Q: An exposed isoleucine sits among charged side chains on a helical face of an archaeal S-adenosylmethionine decarboxylase proenzyme. How does a 74-residue minibinder meet that site?

The target is: MAKIAGTQILQKQVPRIVGKHVYGNMYELDERYIANLDYLTKLVVDSAKIGNMHIVELVTKKFSPYNGVEGGVSVIALIEESHIALHTWPESSYATLDIYSCGEASNPEVAFRYIISKIKPKRYKMFNADRSNI

The starting binder is: GNLSDSELFEMFVALDYQLDDARAAGKTAGEVDAMKKKHVAEMEVEAAGRKKQEKLLATFDEIWTDMIREYAAQ

Predicted structure:
Amino acid sequence: MAKIAGTQILQKQVPRIVGKHVYGNMYELDERYIANLDYLTKLVVDSAKIGNMHIVELVTKKFSPYNGVEGGVSVIALIEESHIALHTWPESSYATLDIYSCGEASNPEVAFRYIISKIKPKRYKMFNADRSNI
Amino acid sequence: GNLSDSELFEMFVALDYQLDDARAAGKTAGEVDAMKKKHVAEMEVEAAGRKKQEKLLATFDEIWTDMIREYAAQ
């Protein structure tokens, strides 16, 4: 670290990005709970609060039935410098969840586990990836 | 306590489930609110001195308060 007065340049120059990426798959879901757009939207909003993440924008979609089977739901939340994406396939009793946050105070894993607790897959996989620039 | 952060989170989730069950069983909004206040008081003891857990409890309390307000309006 340069310490001479005047035109001193500090060594830590780039903003820190503390990227936490928690994502996974949920299996053997009760299709009744993964086809309701309003319920799943509220669930994503609450999970963001629990994970200390602040939603900026929501994009949601309830898809049309396919071969007589109720269509899935997508809830995509833009959160400050990050996102939450939940996608469901009632026809396969399946869902994917992706939570990425650049906030040091955020907790994507807690948000993921909260969603698990509410829609109760019989089996799930959860992964963590470090997406930090440090 | 001796509870890990993960174990304490599971307790928050278990109490959340009890409030869901109470609503499904037809308890009044006043009864659910009394249960919520008891849960918060118990968890305040468990979360005391653990800054992240205190904030998490406050967040659950907000979610529960909002839920009870909506439930009372039905």

A: Every structure and binding outcome here comes from a prediction model, not from measurement. The isoleucine is the target's Ile50, and the binder's third helix covers it with Leu56, Thr59, Phe60 and Ile63. The binder's first helix lies along the target from Val110 to Lys120, with Asp16 and Asp20 pairing with the target's Lys118.

Q: Binder Thr59 rests against the target's Lys49 and Ile50. What does Thr59Asp do?

A: Predicted affinity is much lower, so the starting design stays. No reliable binding arrangement emerges. Aspartate might seem a good partner for lysine, but it probably pays heavily for shedding water beside the nonpolar Ile50.

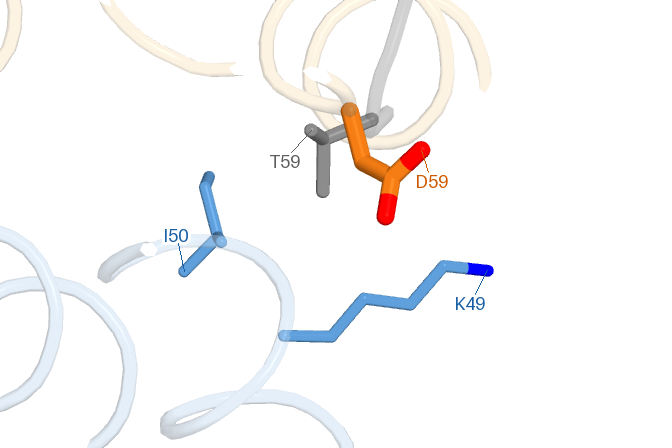
Thr59Asp beside the target's Lys49 and Ile50, with the old side chain gray, the new one orange and target residues blue. Throughout, dashed lines are the polar contacts of just the one model drawn; the description keeps to bonds found in a majority of the models.

Q: What about Val13Tyr, Thr59Gln, Phe60Tyr and Ile63Met? Val13 meets the target's Ser117. The others surround Ile50 and reach the target's Lys49, Tyr114 and Asp46, respectively.

A: This design has far lower predicted affinity and is dropped. The binder cannot be placed with confidence. Larger or more polar side chains may spoil a close fit, though no single swap can be blamed.

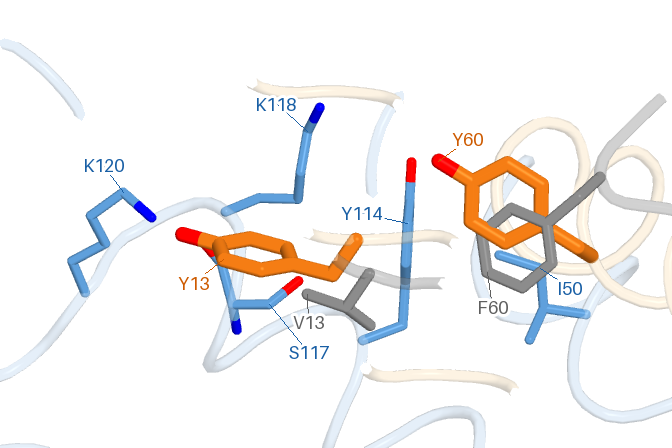
Val13Tyr and Phe60Tyr, overlaid on the earlier pose, near the target's Ile50, Tyr114 and Ser117.

Q: Suppose Phe60Tyr comes with Asp16Ser, Lys55Met and Asp66Glu. Asp16 forms a salt bridge to Lys118, while Lys55 and Asp66 only graze the target's Asn52 and Lys49.

A: Predicted affinity is again much lower, and nothing is kept. With no dependable pose, the reason is a guess: serine gives up a charge pair, and tyrosine may bury a hydroxyl between Ile50 and Tyr114.

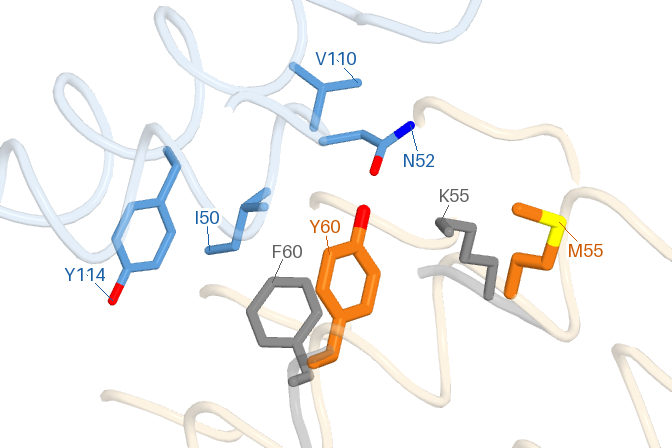
Phe60Tyr and Lys55Met, overlaid on the earlier pose, with the target's Ile50, Asn52 and Tyr114.

Q: Binder Phe9 lies against the target's Val110 and Tyr114. How does Phe9Tyr fare with Lys55Leu, Thr59Trp and Asp66Trp, at the positions facing Asn52, Ile50 and Lys49?

A: The set is rejected, with far lower predicted affinity. The complex is too uncertain to show contacts. The tryptophans could crowd the area around Lys49, or the added hydroxyl could suit Val110 poorly.

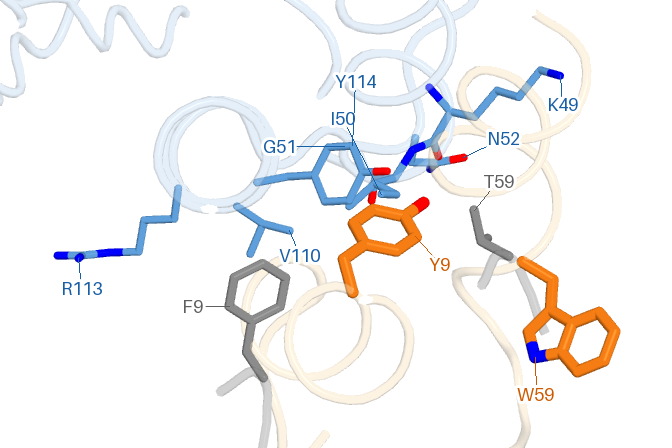
Phe9Tyr and Thr59Trp, overlaid on the earlier pose, with the target's Lys49, Ile50, Val110 and Tyr114.

Q: And Phe9Ile, Val13Tyr, Asp20His and Ile63His? On the target, the old residues cover Val110 and Tyr114, Ser117, Lys118, and Asp46 and Ile50.

A: Compared with the start, which remains the best design so far, predicted affinity is much lower. No convincing pose appears. Giving up a ring, a salt bridge and an aliphatic contact together plausibly weakens the grip of both helices.

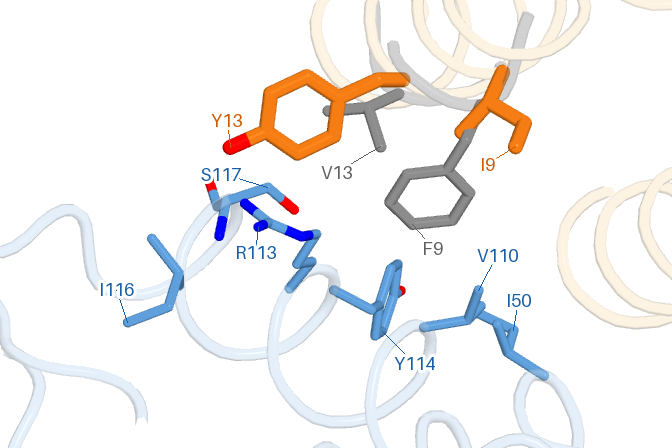
Val13Tyr and Phe9Ile, overlaid on the earlier pose, near the target's Val110, Tyr114 and Ser117.

Q: What happens with Phe9Glu, Asp16Glu and Leu56Lys, which replace the ring at Val110 and Tyr114, a partner of Lys118, and the leucine on Ile50?

A: They give much lower predicted affinity and are discarded. The binder's placement is unreliable, likely because charges now occupy spots where nonpolar side chains fit. The effect of the longer acid at 16 cannot be separated out.

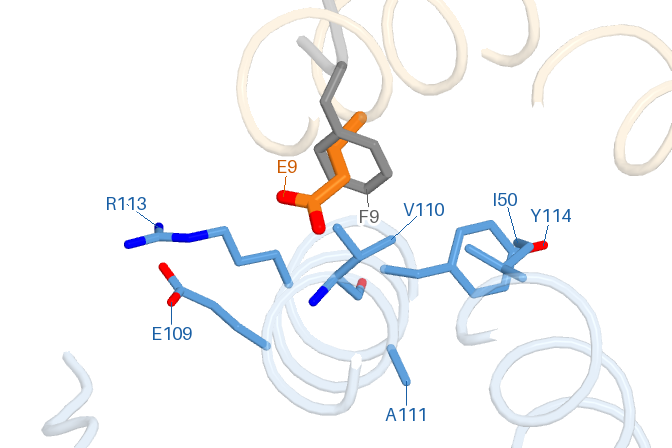
Phe9Glu, overlaid on the earlier pose, among the target's Glu109, Val110, Arg113 and Tyr114.

Q: Binder Tyr17 leans on Lys120, in a target loop. What comes of Tyr17Lys alone?

A: Predicted affinity is higher, making this the best design so far. The new lysine only brushes Lys120, so contacts do not explain the gain. Perhaps this edge position suits a flexible, water-loving side chain better than a ring.

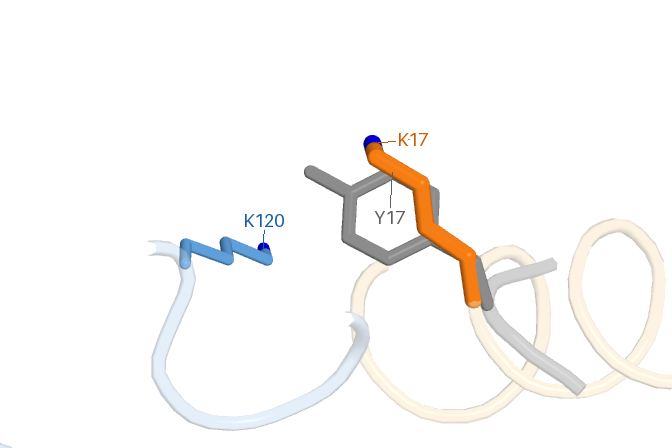
Tyr17Lys next to the target's Lys120.

Q: Building on that, what do Lys52Asp and Thr59Val do? Lys52 has no lasting target contact, and Thr59 still sits on Lys49 and Ile50.

A: Both carry forward, because predicted affinity is higher. Val59 keeps the same partners, Asp52 has none, and binder Leu56 settles back against Ile50. Valine replaces threonine's hydroxyl with a methyl, which could suit Ile50, but this pair does not show which swap helps.

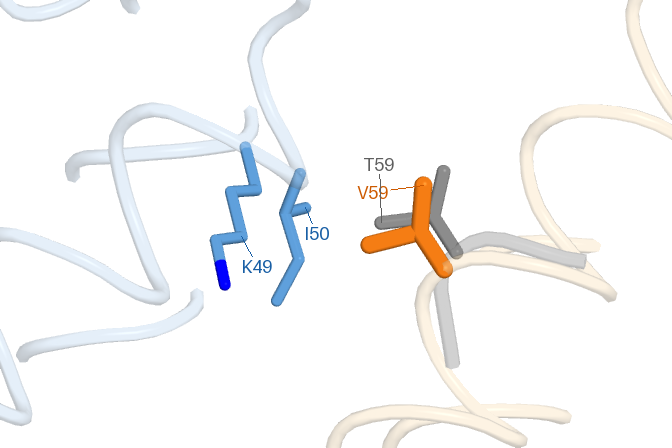
Thr59Val beside the target's Lys49 and Ile50.

Q: Neither Phe12, in the binder's first helix, nor Lys37, in its second, steadily touches the target. What about Phe12Leu with Lys37Arg?

A: Predicted affinity is far lower, and the pair is left behind. There is no trustworthy pose, and the old contacts offer no explanation. An effect on the binder's own folding is possible.

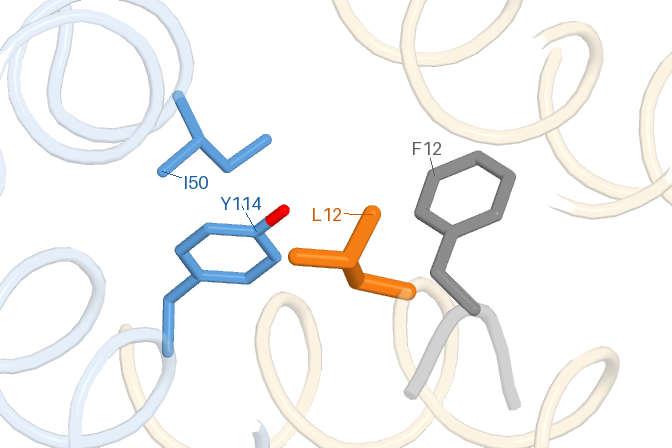
Phe12Leu with the target's Ile50 and Tyr114.

Q: Take Lys17Ser with the third-helix swaps Lys51Pro and Glu70Ser. None of the old residues holds a persistent contact with the target.

A: With higher predicted affinity, this becomes the best design so far. Ser17 skims Lys120, Pro51 and Ser70 stay clear, and binder Val13 regains its contact with Ser117. Proline may suit the beginning of the third helix, but the credit cannot be divided.

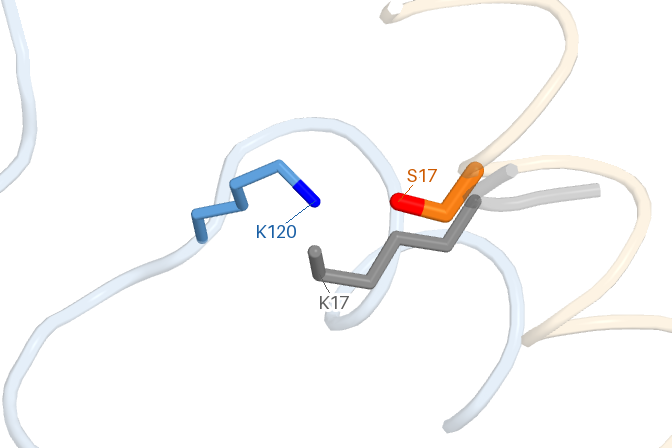
Lys17Ser near the target's Lys120.

Q: How about Phe12Leu, Leu15Lys, the loop swap Arg50Asn, and Asp52Lys, which restores the original lysine? These binder positions also lack steady target contacts.

A: Predicted affinity comes out higher, and all four are kept. None of the new residues engages the target, and Val13 eases off Ser117, so the interface gives no reason. Leu12 is evidently tolerated here, suggesting that the earlier drop involves Lys37Arg or the surrounding sequence.

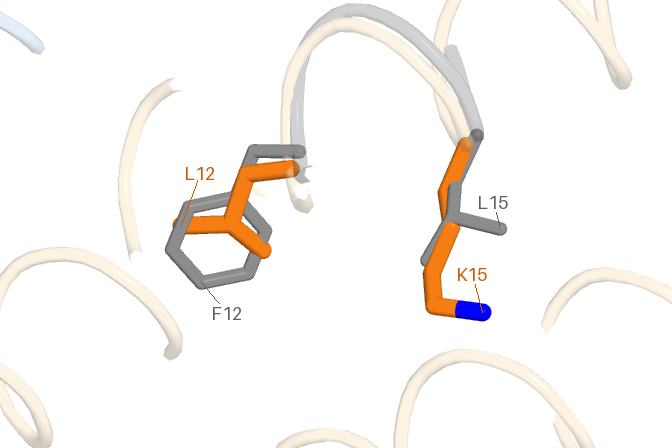
Phe12Leu and Leu15Lys, with no target residue close enough to be drawn.

Q: Binder Lys55 now hydrogen-bonds to Asn52, Glu62 pairs with Lys49, Asp20 with Lys118, and Ile63 rests on Asp46 and Ile50. What follows from Asp20Glu, Lys55His, Glu62Lys and Ile63Phe?

A: Much lower predicted affinity, so the swaps are set aside. The binder shifts. Glu20 bridges the target's Lys42 and Lys118, Phe63 spreads onto Lys49 and Tyr114, and binder Val13 and Asp16 pick up contacts. But His55 and Lys62 have no partners, Leu56 leaves Ile50, and Val59 leaves Lys49. Charge repulsion at Lys49 and the bulky ring may displace the third helix, at a cost the new contacts do not repay.

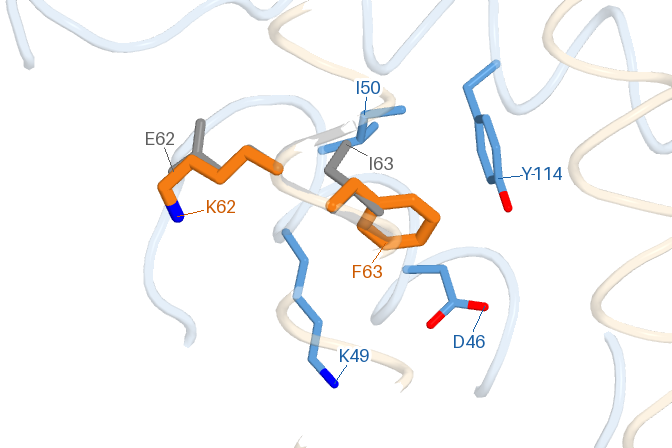
Ile63Phe and Glu62Lys, with the old binder overlaid on the new pose, near the target's Asp46, Lys49, Ile50 and Tyr114.

Q: Binder Phe60 touches Ile50 and Tyr114, next to Ile63 on Asp46 and Ile50. What if the swaps are Phe60Lys and Ile63Leu?

A: That design is far lower in predicted affinity and is not adopted. It finds no credible pose. Leucine is the milder change, so a charge in the nonpolar spot at 60 is the likelier cause, though it is not tested alone.

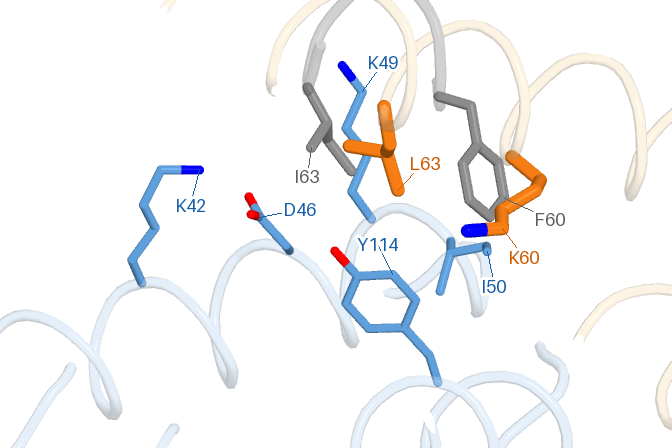
Ile63Leu and Phe60Lys with the target's Asp46, Ile50 and Tyr114.

Q: Binder Phe9 now spans the target's Val110, Arg113 and Tyr114, and Asp16 still pairs with Lys118. What do Phe9Gln and Asp16Gly give?

A: Predicted affinity is much lower, leaving the best design so far in place. The binder docks differently, with Gln9 just reaching the target's Asn107 and Gly16 grazing Arg113. Losing the ring and the salt bridge probably unmoors the first helix, which glycine may also destabilize.

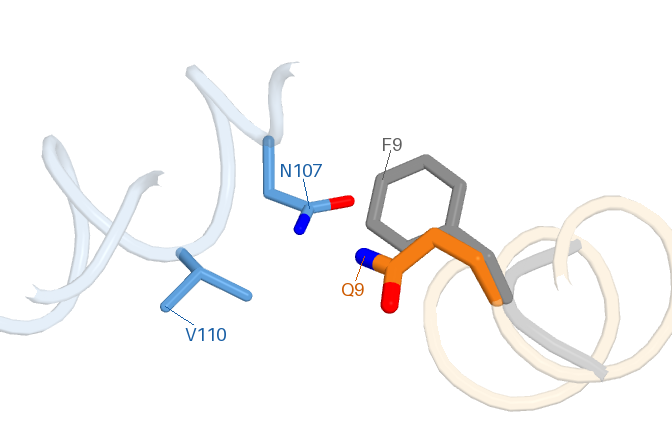
Phe9Gln, with the old binder overlaid on the new pose, near the target's Asn107 and Val110.

Q: Binder Val13 makes only light contact with Ser117, while Lys55 has its hydrogen bond to Asn52. What about Val13Asn and Lys55Asn?

A: The pair yields lower predicted affinity and is not kept. Asn13 gains a hydrogen bond to Ser117, but Asn55 loses hold of Asn52, perhaps because it is too short. The new bond may add little, since water can satisfy the same groups.

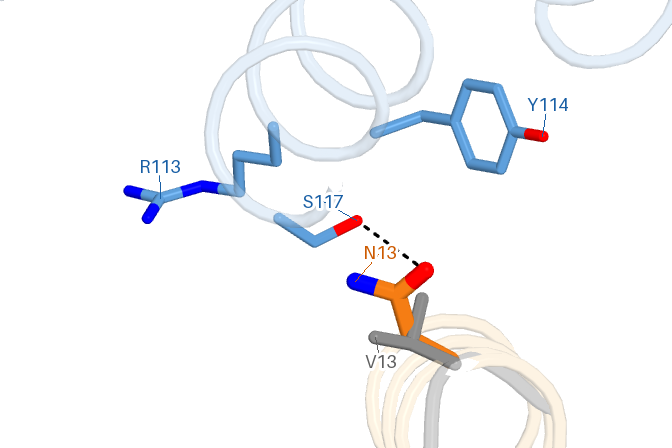
Val13Asn near the target's Arg113, Tyr114 and Ser117.

Q: Binder Val59 lies on Lys49 and Ile50. What does going back with Val59Thr do?

A: Predicted affinity is essentially unchanged, and valine stays. Threonine touches the same residues, so the small, branched shape they share seems to matter more than the hydroxyl. This also cautions against crediting valine for the earlier gain.

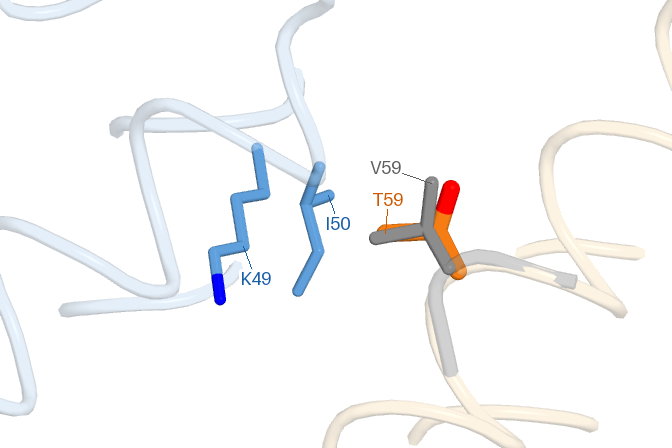
Val59Thr beside the target's Lys49 and Ile50.

Q: Which design is best overall?

A: The one carrying Phe12Leu, Leu15Lys, Tyr17Ser, Arg50Asn, Lys51Pro, Thr59Val and Glu70Ser. Its predicted affinity is much higher than the start's, and its interface is modelled with confidence.

Its sequence is: GNLSDSELFEMLVAKDSQLDDARAAGKTAGEVDAMKKKHVAEMEVEAAGNPKQEKLLAVFDEIWTDMIRSYAAQ

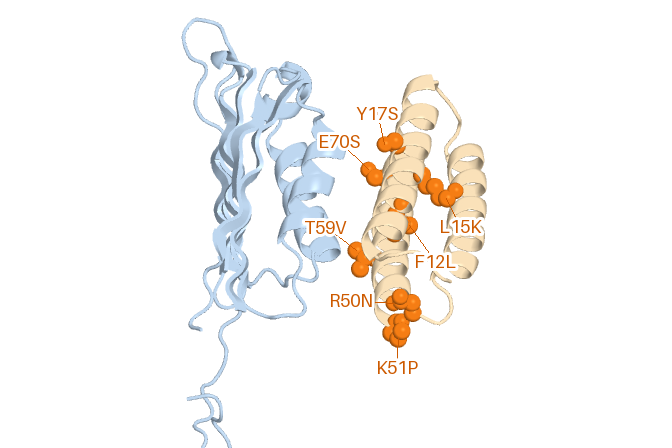
The whole final complex, with the target pale blue, the binder pale orange and side chains that differ from the start as orange spheres.

Q: So what does this target want from a binder?

A: The predictions favor a nonpolar center with matching polar groups around it. Binder Leu56, Phe60 and Ile63 cover the target's Ile50, joined by a small branched residue at 59, either valine or threonine. The rings of binder Phe9 and Phe60 meet the target's Tyr114, with Phe9 extending to Val110 and Arg113. At the rim, binder Asp16 and Asp20 pair with the target's Lys118, Glu62 with Lys49, and Lys55 with Asn52.

They disfavor aspartate at 59, and designs that put charged, polar or bulkier residues into the center or remove rim partners, although that evidence comes from grouped swaps. The predicted gains come in designs that leave this interface largely intact and alter the edge or positions off it, such as trading the ring at 17 for a polar side chain.